Researcher: A histidine at the end of a helix marks this site on the Filament-A precursor from Prevotella, and the binder is an antibody Fv.

Target: MKTIIESLLELADISDNNNRIKLYKGMAQKLRDATKEVQFHLMECFYSNLCGLMAHSEMGRTEYKKVNQLLEHFHNILVK

Starting design: VH: QVQLQESGPGLVAPSQSLSITCTVSGFSLTSYGVNWVRQPPGKGLEWLGMIRGSGATLYNSALKSRLSISKDNSKSQVFLKMNSLHTDDTARYYCARSNDSGMDYWGQGTTLTVSS VL: DIVLTQSPASLSASVGETVTITCRASGNLYANVAWYQQKQGKSPQLLVYYVEYLEDGVPSRFSGSGSGTQYSLKINSLQPEDFGSYYCQHVDSFSVTFGGGTKLEIK

Backbone model:
């Protein structure tokens, strides 16, 4: 869980789009404030959100790679 | 200052083709996608398609056979072409900048009337 | 393809009231929901993106929420300038879809 929150905050630092910055920070804050039961449900939603983002965003290569790595972390946690 | 402006023929006959130009300023067409959206009189918004910064295109599946979207990055222009016009294609046509999941800047729109 | 159904189709309310407009999807939506305001004779304007984030310059009396198949736009303390039409919008990998619209009339 800390690794996911840290990765979202790192994405917020490297993104050049204000909307994506707000999204990443919002996701991190919601995960930080949630109970463990709620965190799992949030992660399911955020995984799908980030997949949709990857499909439609005009993001740079560094940000794209980091989102893709984060999606792999989400997938590994959610499958178990 | 981000701006988009549509220009088109205004009136065309059925079965002819439509060409509309969206001229943009204040941003690069390589950094942002552009959508085409139309609105028939008194009705809602209908997405027609978009062209991404990369040049990749997406189209409304119901209209795909009649639509073509292209651009000239150096002229800051996006082009909508629609063939085989019907009277049902009468609408106001907008171009709008993509900003991920939202269209943050819109042109004023240009009216197309398809009439005999 | 996802179908978006807005309700109500029209709504009449007084200045100072709170109203909610609903957008229902035929399948689960994820984050890629936006809301637009269109005043009579004008172009649409983005109000909300990613379900809940306000576009810069949008008054805080507007708020978006939702998950899964149901999304809402809430307008607290209606002002005279809020009348017009409202549209929800979803973006997926293959398309953009608009809801049918809600016409808000101020009494």
């Amino acid at each position: 869980m800390k690794t996911i929150i840290e990765s979202l905050l790192e994405l917020a630092d490297i993104s050049d789009n204000n909307n994506r910055i707000k999204l990443y920070k919002g996701m991190a804050q919601k995960l930080r404030d949630a109970t463990k039961e709620v965190q799992f449900h949030l992660m399911e939603c955020f995984y799908s959100n980030l997949c949709g983002l990857m499909a439609h965003s005009e993001m740079g290569r560094t940000e794209y790679k980091k989102v893709n790595q984060l999606l792999e972390h989400f997938h590994n946690i959610l499958v178990k | 200052q981000v701006q988009l402006q549509e220009s088109g023929p205004g009136l065309v006959a059925p079965s002819q083709s439509l060409s509309i130009t969206c001229t943009v300023s204040g941003f690069s067409l390589t950094s942002y996608g552009v959508n085409w959206v139309r609105q028939p009189p008194g009705k809602g918004l209908e997405w027609l398609g978009m062209i991404r910064g990369s040049g990749a295109t997406l189209y409304n599946s119901a209209l795909k056979s009649r639509l073509s979207i292209s651009k000239d990055n150096s002229k800051s222009q996006v082009f909508l072409k629609m063939n085989s016009l019907h009277t049902d294609d009468t609408a106001r046509y907008y171009c709008a900048r993509s900003n991920d999941s939202g269209m943050d800047y819109w042109g004023q729109g240009t009216t197309l009337t398809v009439s005999s | 393809d996802i179908v978006l159904t807005q309700s109500p189709a029209s709504l009449s309310a007084s200045v100072g009231e709170t109203v909610t407009i609903t957008c229902r999807a035929s399948g689960n939506l994820y984050a890629n929901v936006a809301w637009y305001q269109q005043k009579q004779g004008k172009s649409p304007q983005l109000l909300v993106y990613y379900v809940e984030y306000l576009e810069d310059g949008v008054p805080s009396r507007f708020s978006g929420s939702g998950s899964g198949t149901q999304y809402s736009l809430k307008i607290n303390s209606l002002q005279p300038e809020d009348f017009g039409s409202y549209y929800c919008q979803h973006v997926d990998s293959f398309s953009v879809t608009f809801g049918g619209g809600t016409k808000l009339e101020i009494k």

Modeller: That is target His56, met by heavy Arg52 and light CDR-L3. Numbering is sequential along each chain, and residues without "heavy" or "light" belong to the target. Every structure and binding outcome here is computed, not measured. Each variant is built on and compared with the reference, the best design so far.

Researcher: What does light Y30F, in CDR-L1, do?

Modeller: Predicted binding is about the same, so the reference stays. Light Tyr30 lies against Ser48 and Asn49. Phenylalanine still rests on Ser48 and hydrogen-bonds to it through its backbone, suggesting the hydroxyl is dispensable.

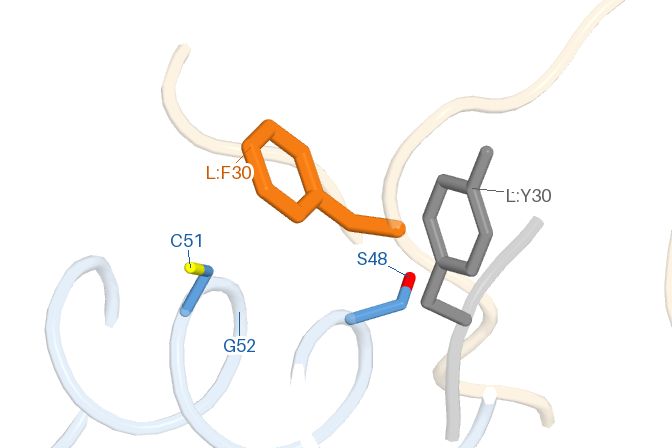
Light Y30F near target Ser48, Cys51 and Gly52, with the old side chain gray, the new one orange and target residues blue. In every panel, a dashed line is a polar contact in that particular model; the text follows the consensus of the predictions, so the two can differ.

Researcher: And light A31F with light E52D, in CDR-L1 and CDR-L2?

Modeller: The pair outperforms in silico and becomes the reference. Light Ala31 offers a backbone hydrogen bond to Asn49, whereas phenylalanine covers a hydrophobic patch of Leu42, Cys45 and Phe46. The shorter acid keeps the salt bridge to Lys30. Light Asn32 gains hydrogen bonds to Ser48 and Asn49, and heavy Arg52 pairs with Glu58. Neither edit can be credited alone.

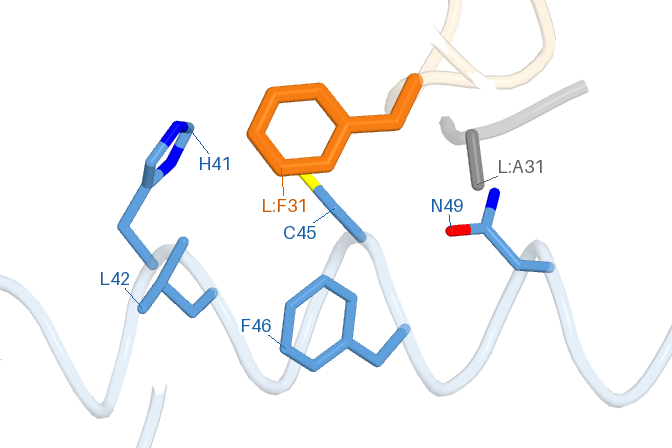
Light A31F with target Leu42, Cys45, Phe46 and Asn49.

Researcher: What about light S93G, in CDR-L3?

Modeller: It is far inferior by the score. Light Ser93 only grazes Cys51, Gly52, Ala55 and His56, yet the glycine variant cannot be placed reliably. Such faint contacts don't explain that; glycine may loosen the loop.

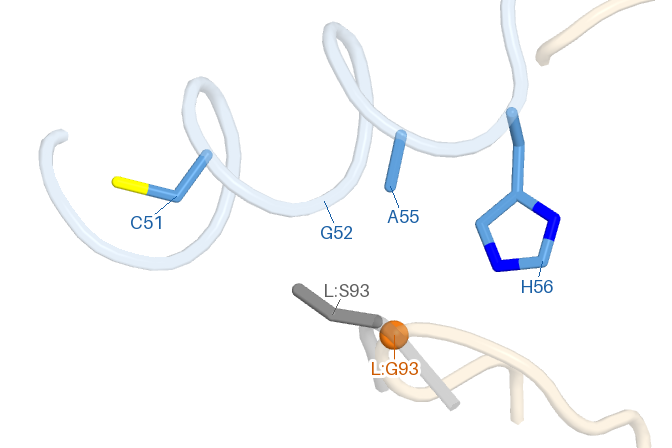
Light S93G with target Cys51, Gly52, Ala55 and His56.

Researcher: How does light Y30M fare?

Modeller: Predicted binding is weaker. The reference's tyrosine sits against Cys45 and Ser48, its backbone bonded to Asn49. Methionine merely brushes that helix, and neighbouring light Phe31 loses Leu42 and Cys45. A flat ring probably seats this loop better than a flexible chain.

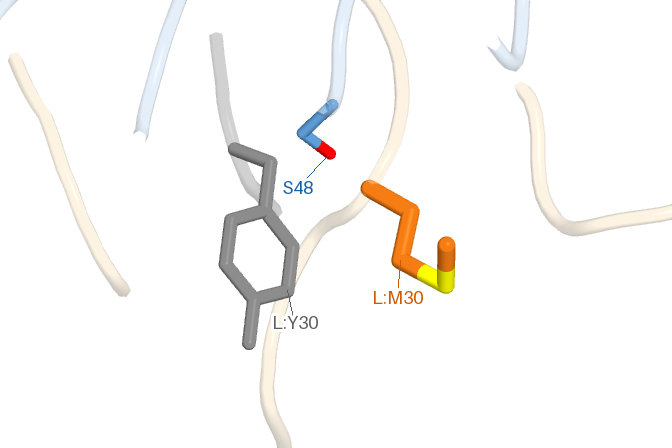
Light Y30M beside target Ser48.

Researcher: Suppose heavy G53S, in CDR-H2, accompanies light S93G?

Modeller: The predicted effect is strongly negative. Heavy Gly53 bonds to Glu58 through its backbone, but the variant has no dependable pose to compare. Light S93G does similar damage alone, so this says little about the heavy edit.

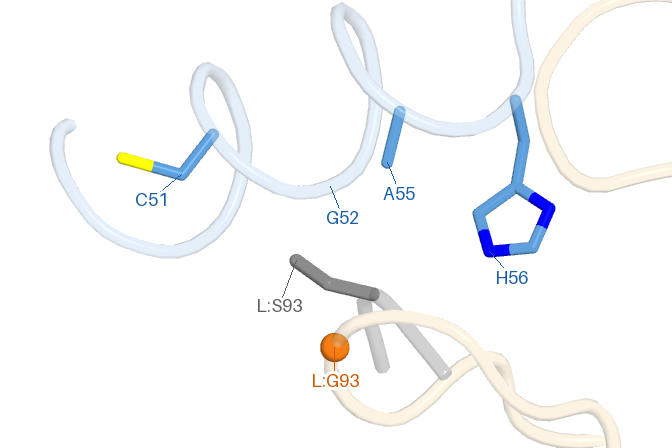
Light S93G near target Ala55 and His56.

Researcher: Take heavy R52D with heavy D100L, in CDR-H2 and CDR-H3.

Modeller: They underperform badly in silico, leaving the binding mode uncertain. In the reference, heavy Arg52 bonds to the Ala55 and Ser57 backbone, leans on His56 and pairs with Glu58. Heavy Asp100 pairs with Arg20 and bonds to Asn17 and Ser57. Putting an acid near Glu58 and removing Arg20's partner could each be costly.

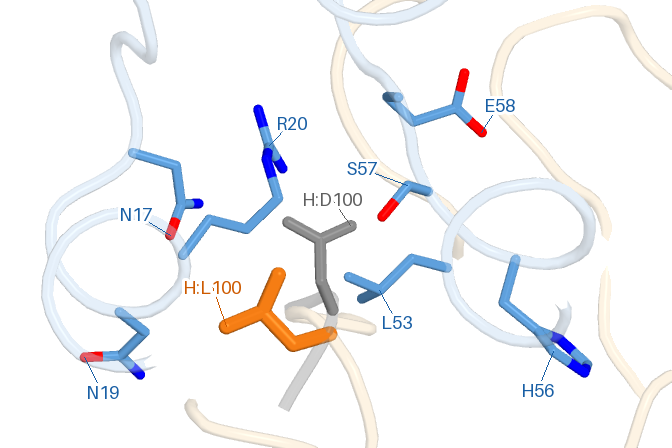
Heavy D100L with target Asn17, Arg20, Leu53 and Ser57.

Researcher: And light Y49W, in the framework?

Modeller: It is expected to hurt greatly. Light Tyr49 rests on Asn19 and hydrogen-bonds to it and Lys22. With tryptophan, no trustworthy complex emerges. The larger ring lacks the hydroxyl and may not fit.

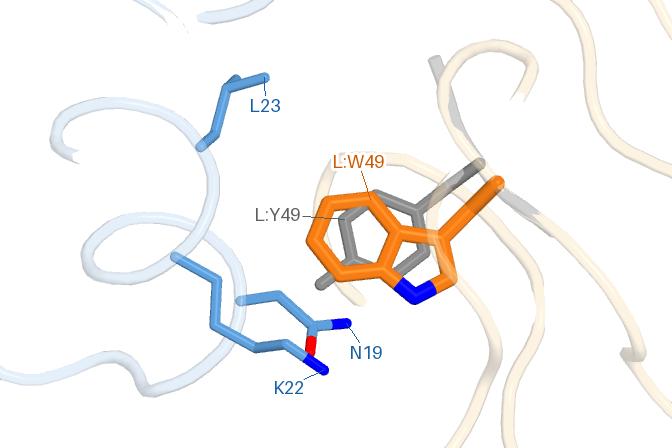
Light Y49W with target Asn19, Lys22 and Leu23.

Researcher: What of light Y30N with light Y49V?

Modeller: Predicted binding is much weaker, and the pose is unresolved. The edits remove the rings lying on Ser48 and Asn19. Both replacements are probably too short to fill those spaces, though their effects cannot be separated.

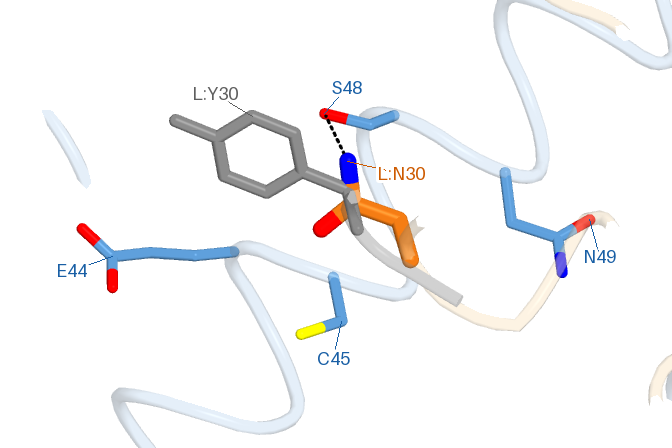
Light Y30N with target Glu44, Cys45, Ser48 and Asn49.

Researcher: What happens with light F31E?

Modeller: The score is essentially unchanged, and the reference keeps phenylalanine. Glutamate retains Cys45 but gives up Leu42 and Phe46. Meanwhile light Tyr30 reaches Glu44 and light Asp56 bonds to Asn18, perhaps compensating. Covering the whole hydrophobic patch appears optional.

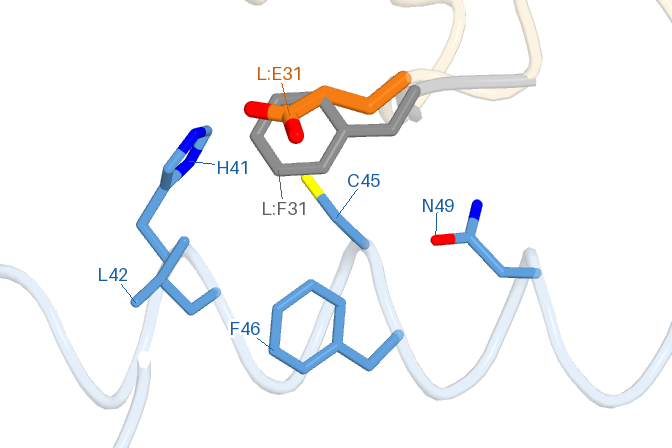
Light F31E with target Leu42, Cys45 and Phe46.

Researcher: Consider light F31H, Y49L, Y50L and D52W together.

Modeller: This variant is far inferior by the score and has no reliable placement. It alters the ring over Phe46, removes the tyrosine at Asn19 and the one against Leu23, Asn49 and Leu53, and takes away Lys30's acidic partner. No single edit can be blamed.

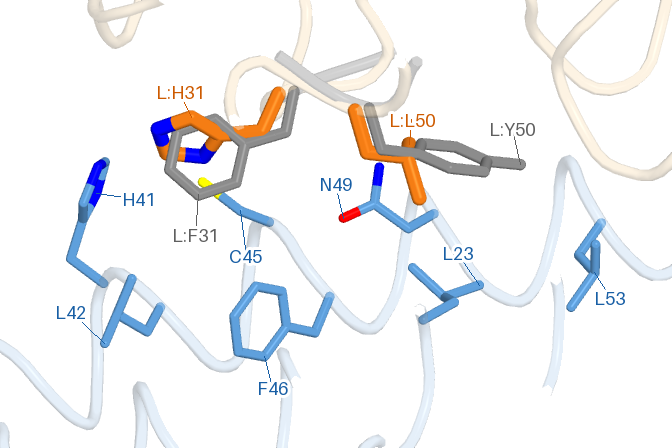
Light F31H and Y50L with target Leu23, Phe46, Asn49 and Leu53.

Researcher: And heavy R52M alone?

Modeller: The predicted effect is sharply negative, with no convincing pose. Methionine is long, but can neither donate arginine's hydrogen bonds to the Ala55 and Ser57 backbone nor pair with Glu58. Length alone seems insufficient.

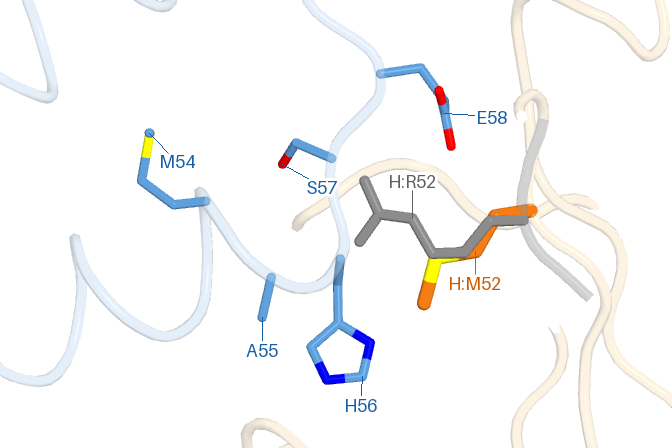
Heavy R52M with target Ala55, His56, Ser57 and Glu58.

Researcher: How about heavy S54I with light Y30F, Y50W and D56N?

Modeller: Together they are expected to hurt severely, and their contacts cannot be established. Heavy Ser54 only skims Glu58, and light Y30F is neutral in the starting design. Extra bulk near Leu23 or removing light Asp56's salt bridge to Lys22 are plausible causes.

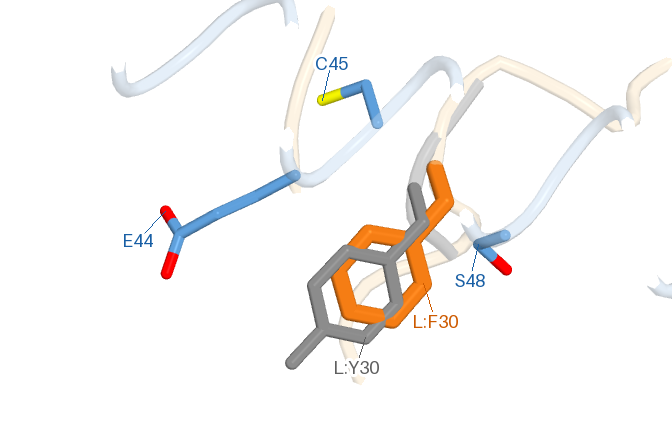
Light Y30F with target Glu44, Cys45 and Ser48.

Researcher: What about heavy Y32W, in CDR-H1, with light F31I, Y49M and D56L?

Modeller: The set underperforms heavily in silico and finds no credible pose. Heavy Tyr32 hardly reaches Glu58, and isoleucine keeps light position 31 hydrophobic. The other edits strip polar partners from Asn19 and Lys22, which may matter more.

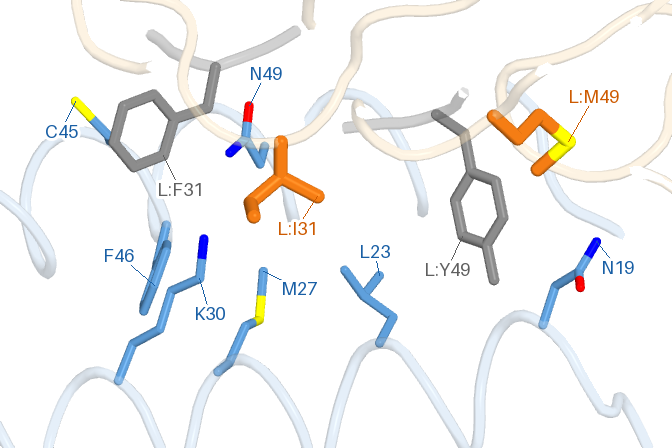
Light F31I and Y49M with target Asn19, Leu23, Cys45 and Phe46.

Researcher: And heavy S31Q with light N32H, both in the first CDRs?

Modeller: Predicted binding is far weaker, with the arrangement left in doubt. Heavy Ser31 is peripheral, near Glu58, while light Asn32 bonds to Ser48 and Asn49. Histidine may not fit where that compact amide does, but the edit is not isolated.

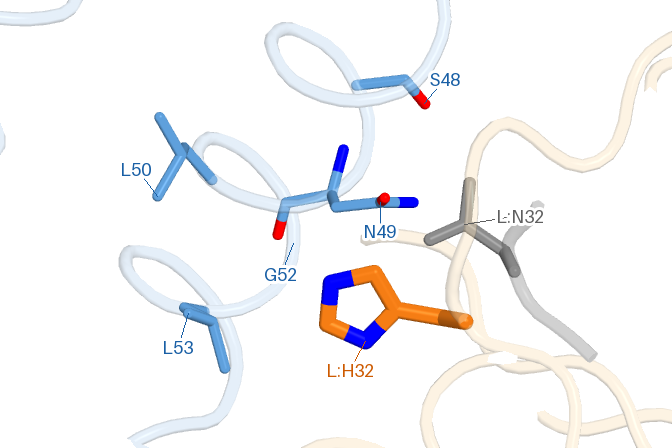
Light N32H with target Ser48, Asn49, Gly52 and Leu53.

Researcher: What does light Y49Q do?

Modeller: It is markedly inferior by the score. Glutamine loses tyrosine's bonds to Asn19 and Lys22, keeping only faint contact with Asn19. Light Phe31 gains Leu23, Met27 and Lys30, while heavy Asp100 loses contacts with Asn17 and Ser57, suggesting a shifted pose. With tryptophan also faring poorly, this position seems to need tyrosine's shape and hydroxyl together.

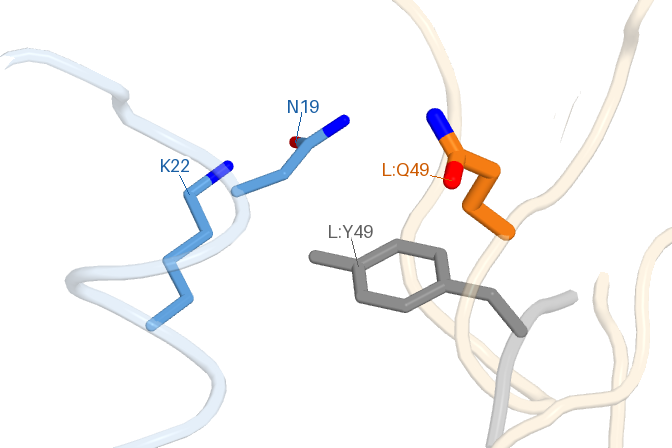
Light Y49Q with target Asn19 and Lys22.

Researcher: Take heavy R52K with light F31D, V51A and D52E.

Modeller: The combination has a large negative predicted effect. Lysine keeps only arginine's bond to the Ala55 backbone, and light Asp31 holds only Cys45. Light Glu52 still pairs with Lys30, and light position 51 has no lasting contact either way. Lysine may be a poor substitute for arginine's broad, flat head, though the other edits could contribute.

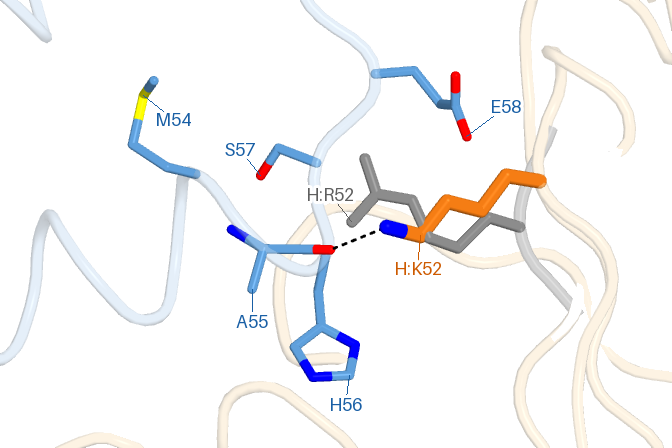
Heavy R52K with target Ala55, His56, Ser57 and Glu58.

Researcher: What about heavy G53S and S98K with light V91I and F94P?

Modeller: Predicted binding is stronger, making this the reference. Heavy Ser53 adds a side-chain hydrogen bond to Glu58 alongside the backbone one. In CDR-H3, heavy Lys98 lies on His56 and bonds to its backbone, where serine has no steady contact. The edited CDR-L3 positions let go of His56, as does light Asp92's backbone, and heavy Arg52 loses its salt bridge. The new heavy-chain contacts may outweigh these losses, but the credit belongs to the set.

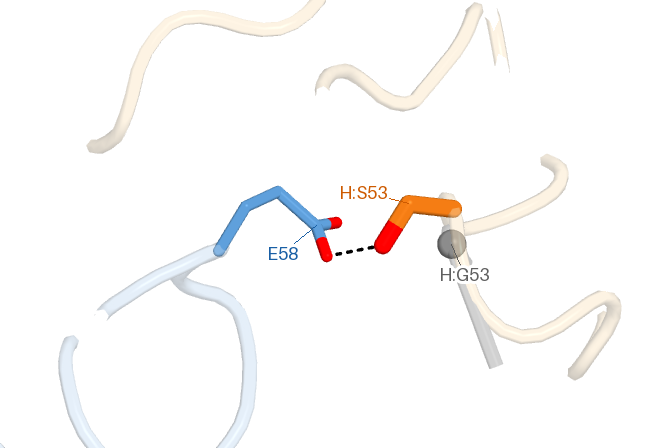
Heavy G53S beside target Glu58.

Researcher: And heavy G102D, in CDR-H3?

Modeller: It is superior by the score and is carried forward. Neither glycine nor aspartate touches the target consistently, so contacts don't explain the gain. Aspartate might steady the loop.

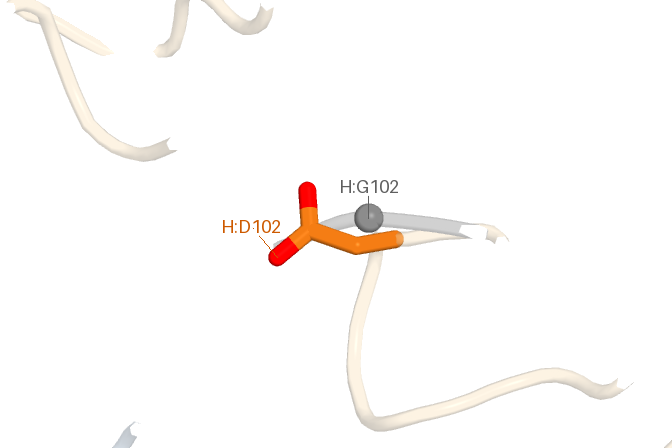
Heavy G102D, with no target residue close enough to draw.

Researcher: Which design is best overall?

Modeller: This last variant, which far outperforms the start in silico and has a confidently predicted interface. It carries heavy G53S, S98K and G102D, and light A31F, E52D, V91I and F94P.

Final design: VH: QVQLQESGPGLVAPSQSLSITCTVSGFSLTSYGVNWVRQPPGKGLEWLGMIRSSGATLYNSALKSRLSISKDNSKSQVFLKMNSLHTDDTARYYCARKNDSDMDYWGQGTTLTVSS VL: DIVLTQSPASLSASVGETVTITCRASGNLYFNVAWYQQKQGKSPQLLVYYVDYLEDGVPSRFSGSGSGTQYSLKINSLQPEDFGSYYCQHIDSPSVTFGGGTKLEIK

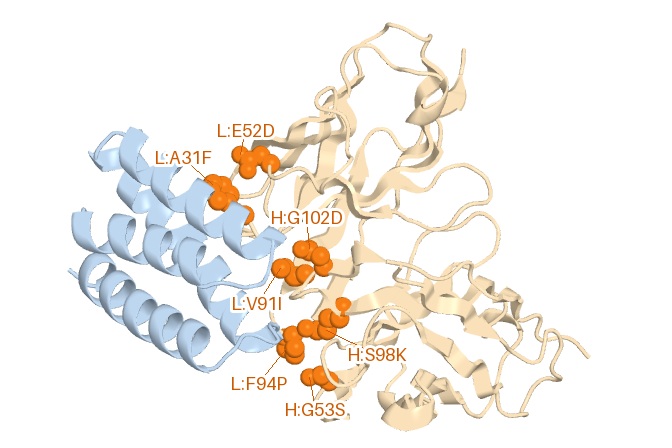
The final complex, with the target pale blue, the binder pale orange and side chains changed from the start as orange spheres.

Researcher: What does this target want from a binder?

Modeller: Around Ala55 to Glu58, the predictions favor hydrogen-bond donors: heavy Arg52, joined in the best design by heavy Ser53 and Lys98. They favor tyrosine at light 49 against Asn19, and an aromatic ring at light 30 against Ser48. The best design also keeps light Asn32 at Ser48 and Asn49, light Tyr50 and Tyr53 over Leu23, and acids facing the basic residues: heavy Asp100 at Arg20, light Asp56 at Lys22 and light Asp52 at Lys30. Those preferences are less directly tested.

Light 31 accepts phenylalanine or glutamate, and aspartate is favored over glycine at heavy 102 despite making no steady contact. The predictions argue against replacing heavy Arg52 or light Tyr49, putting methionine at light 30, or putting glycine at light 93.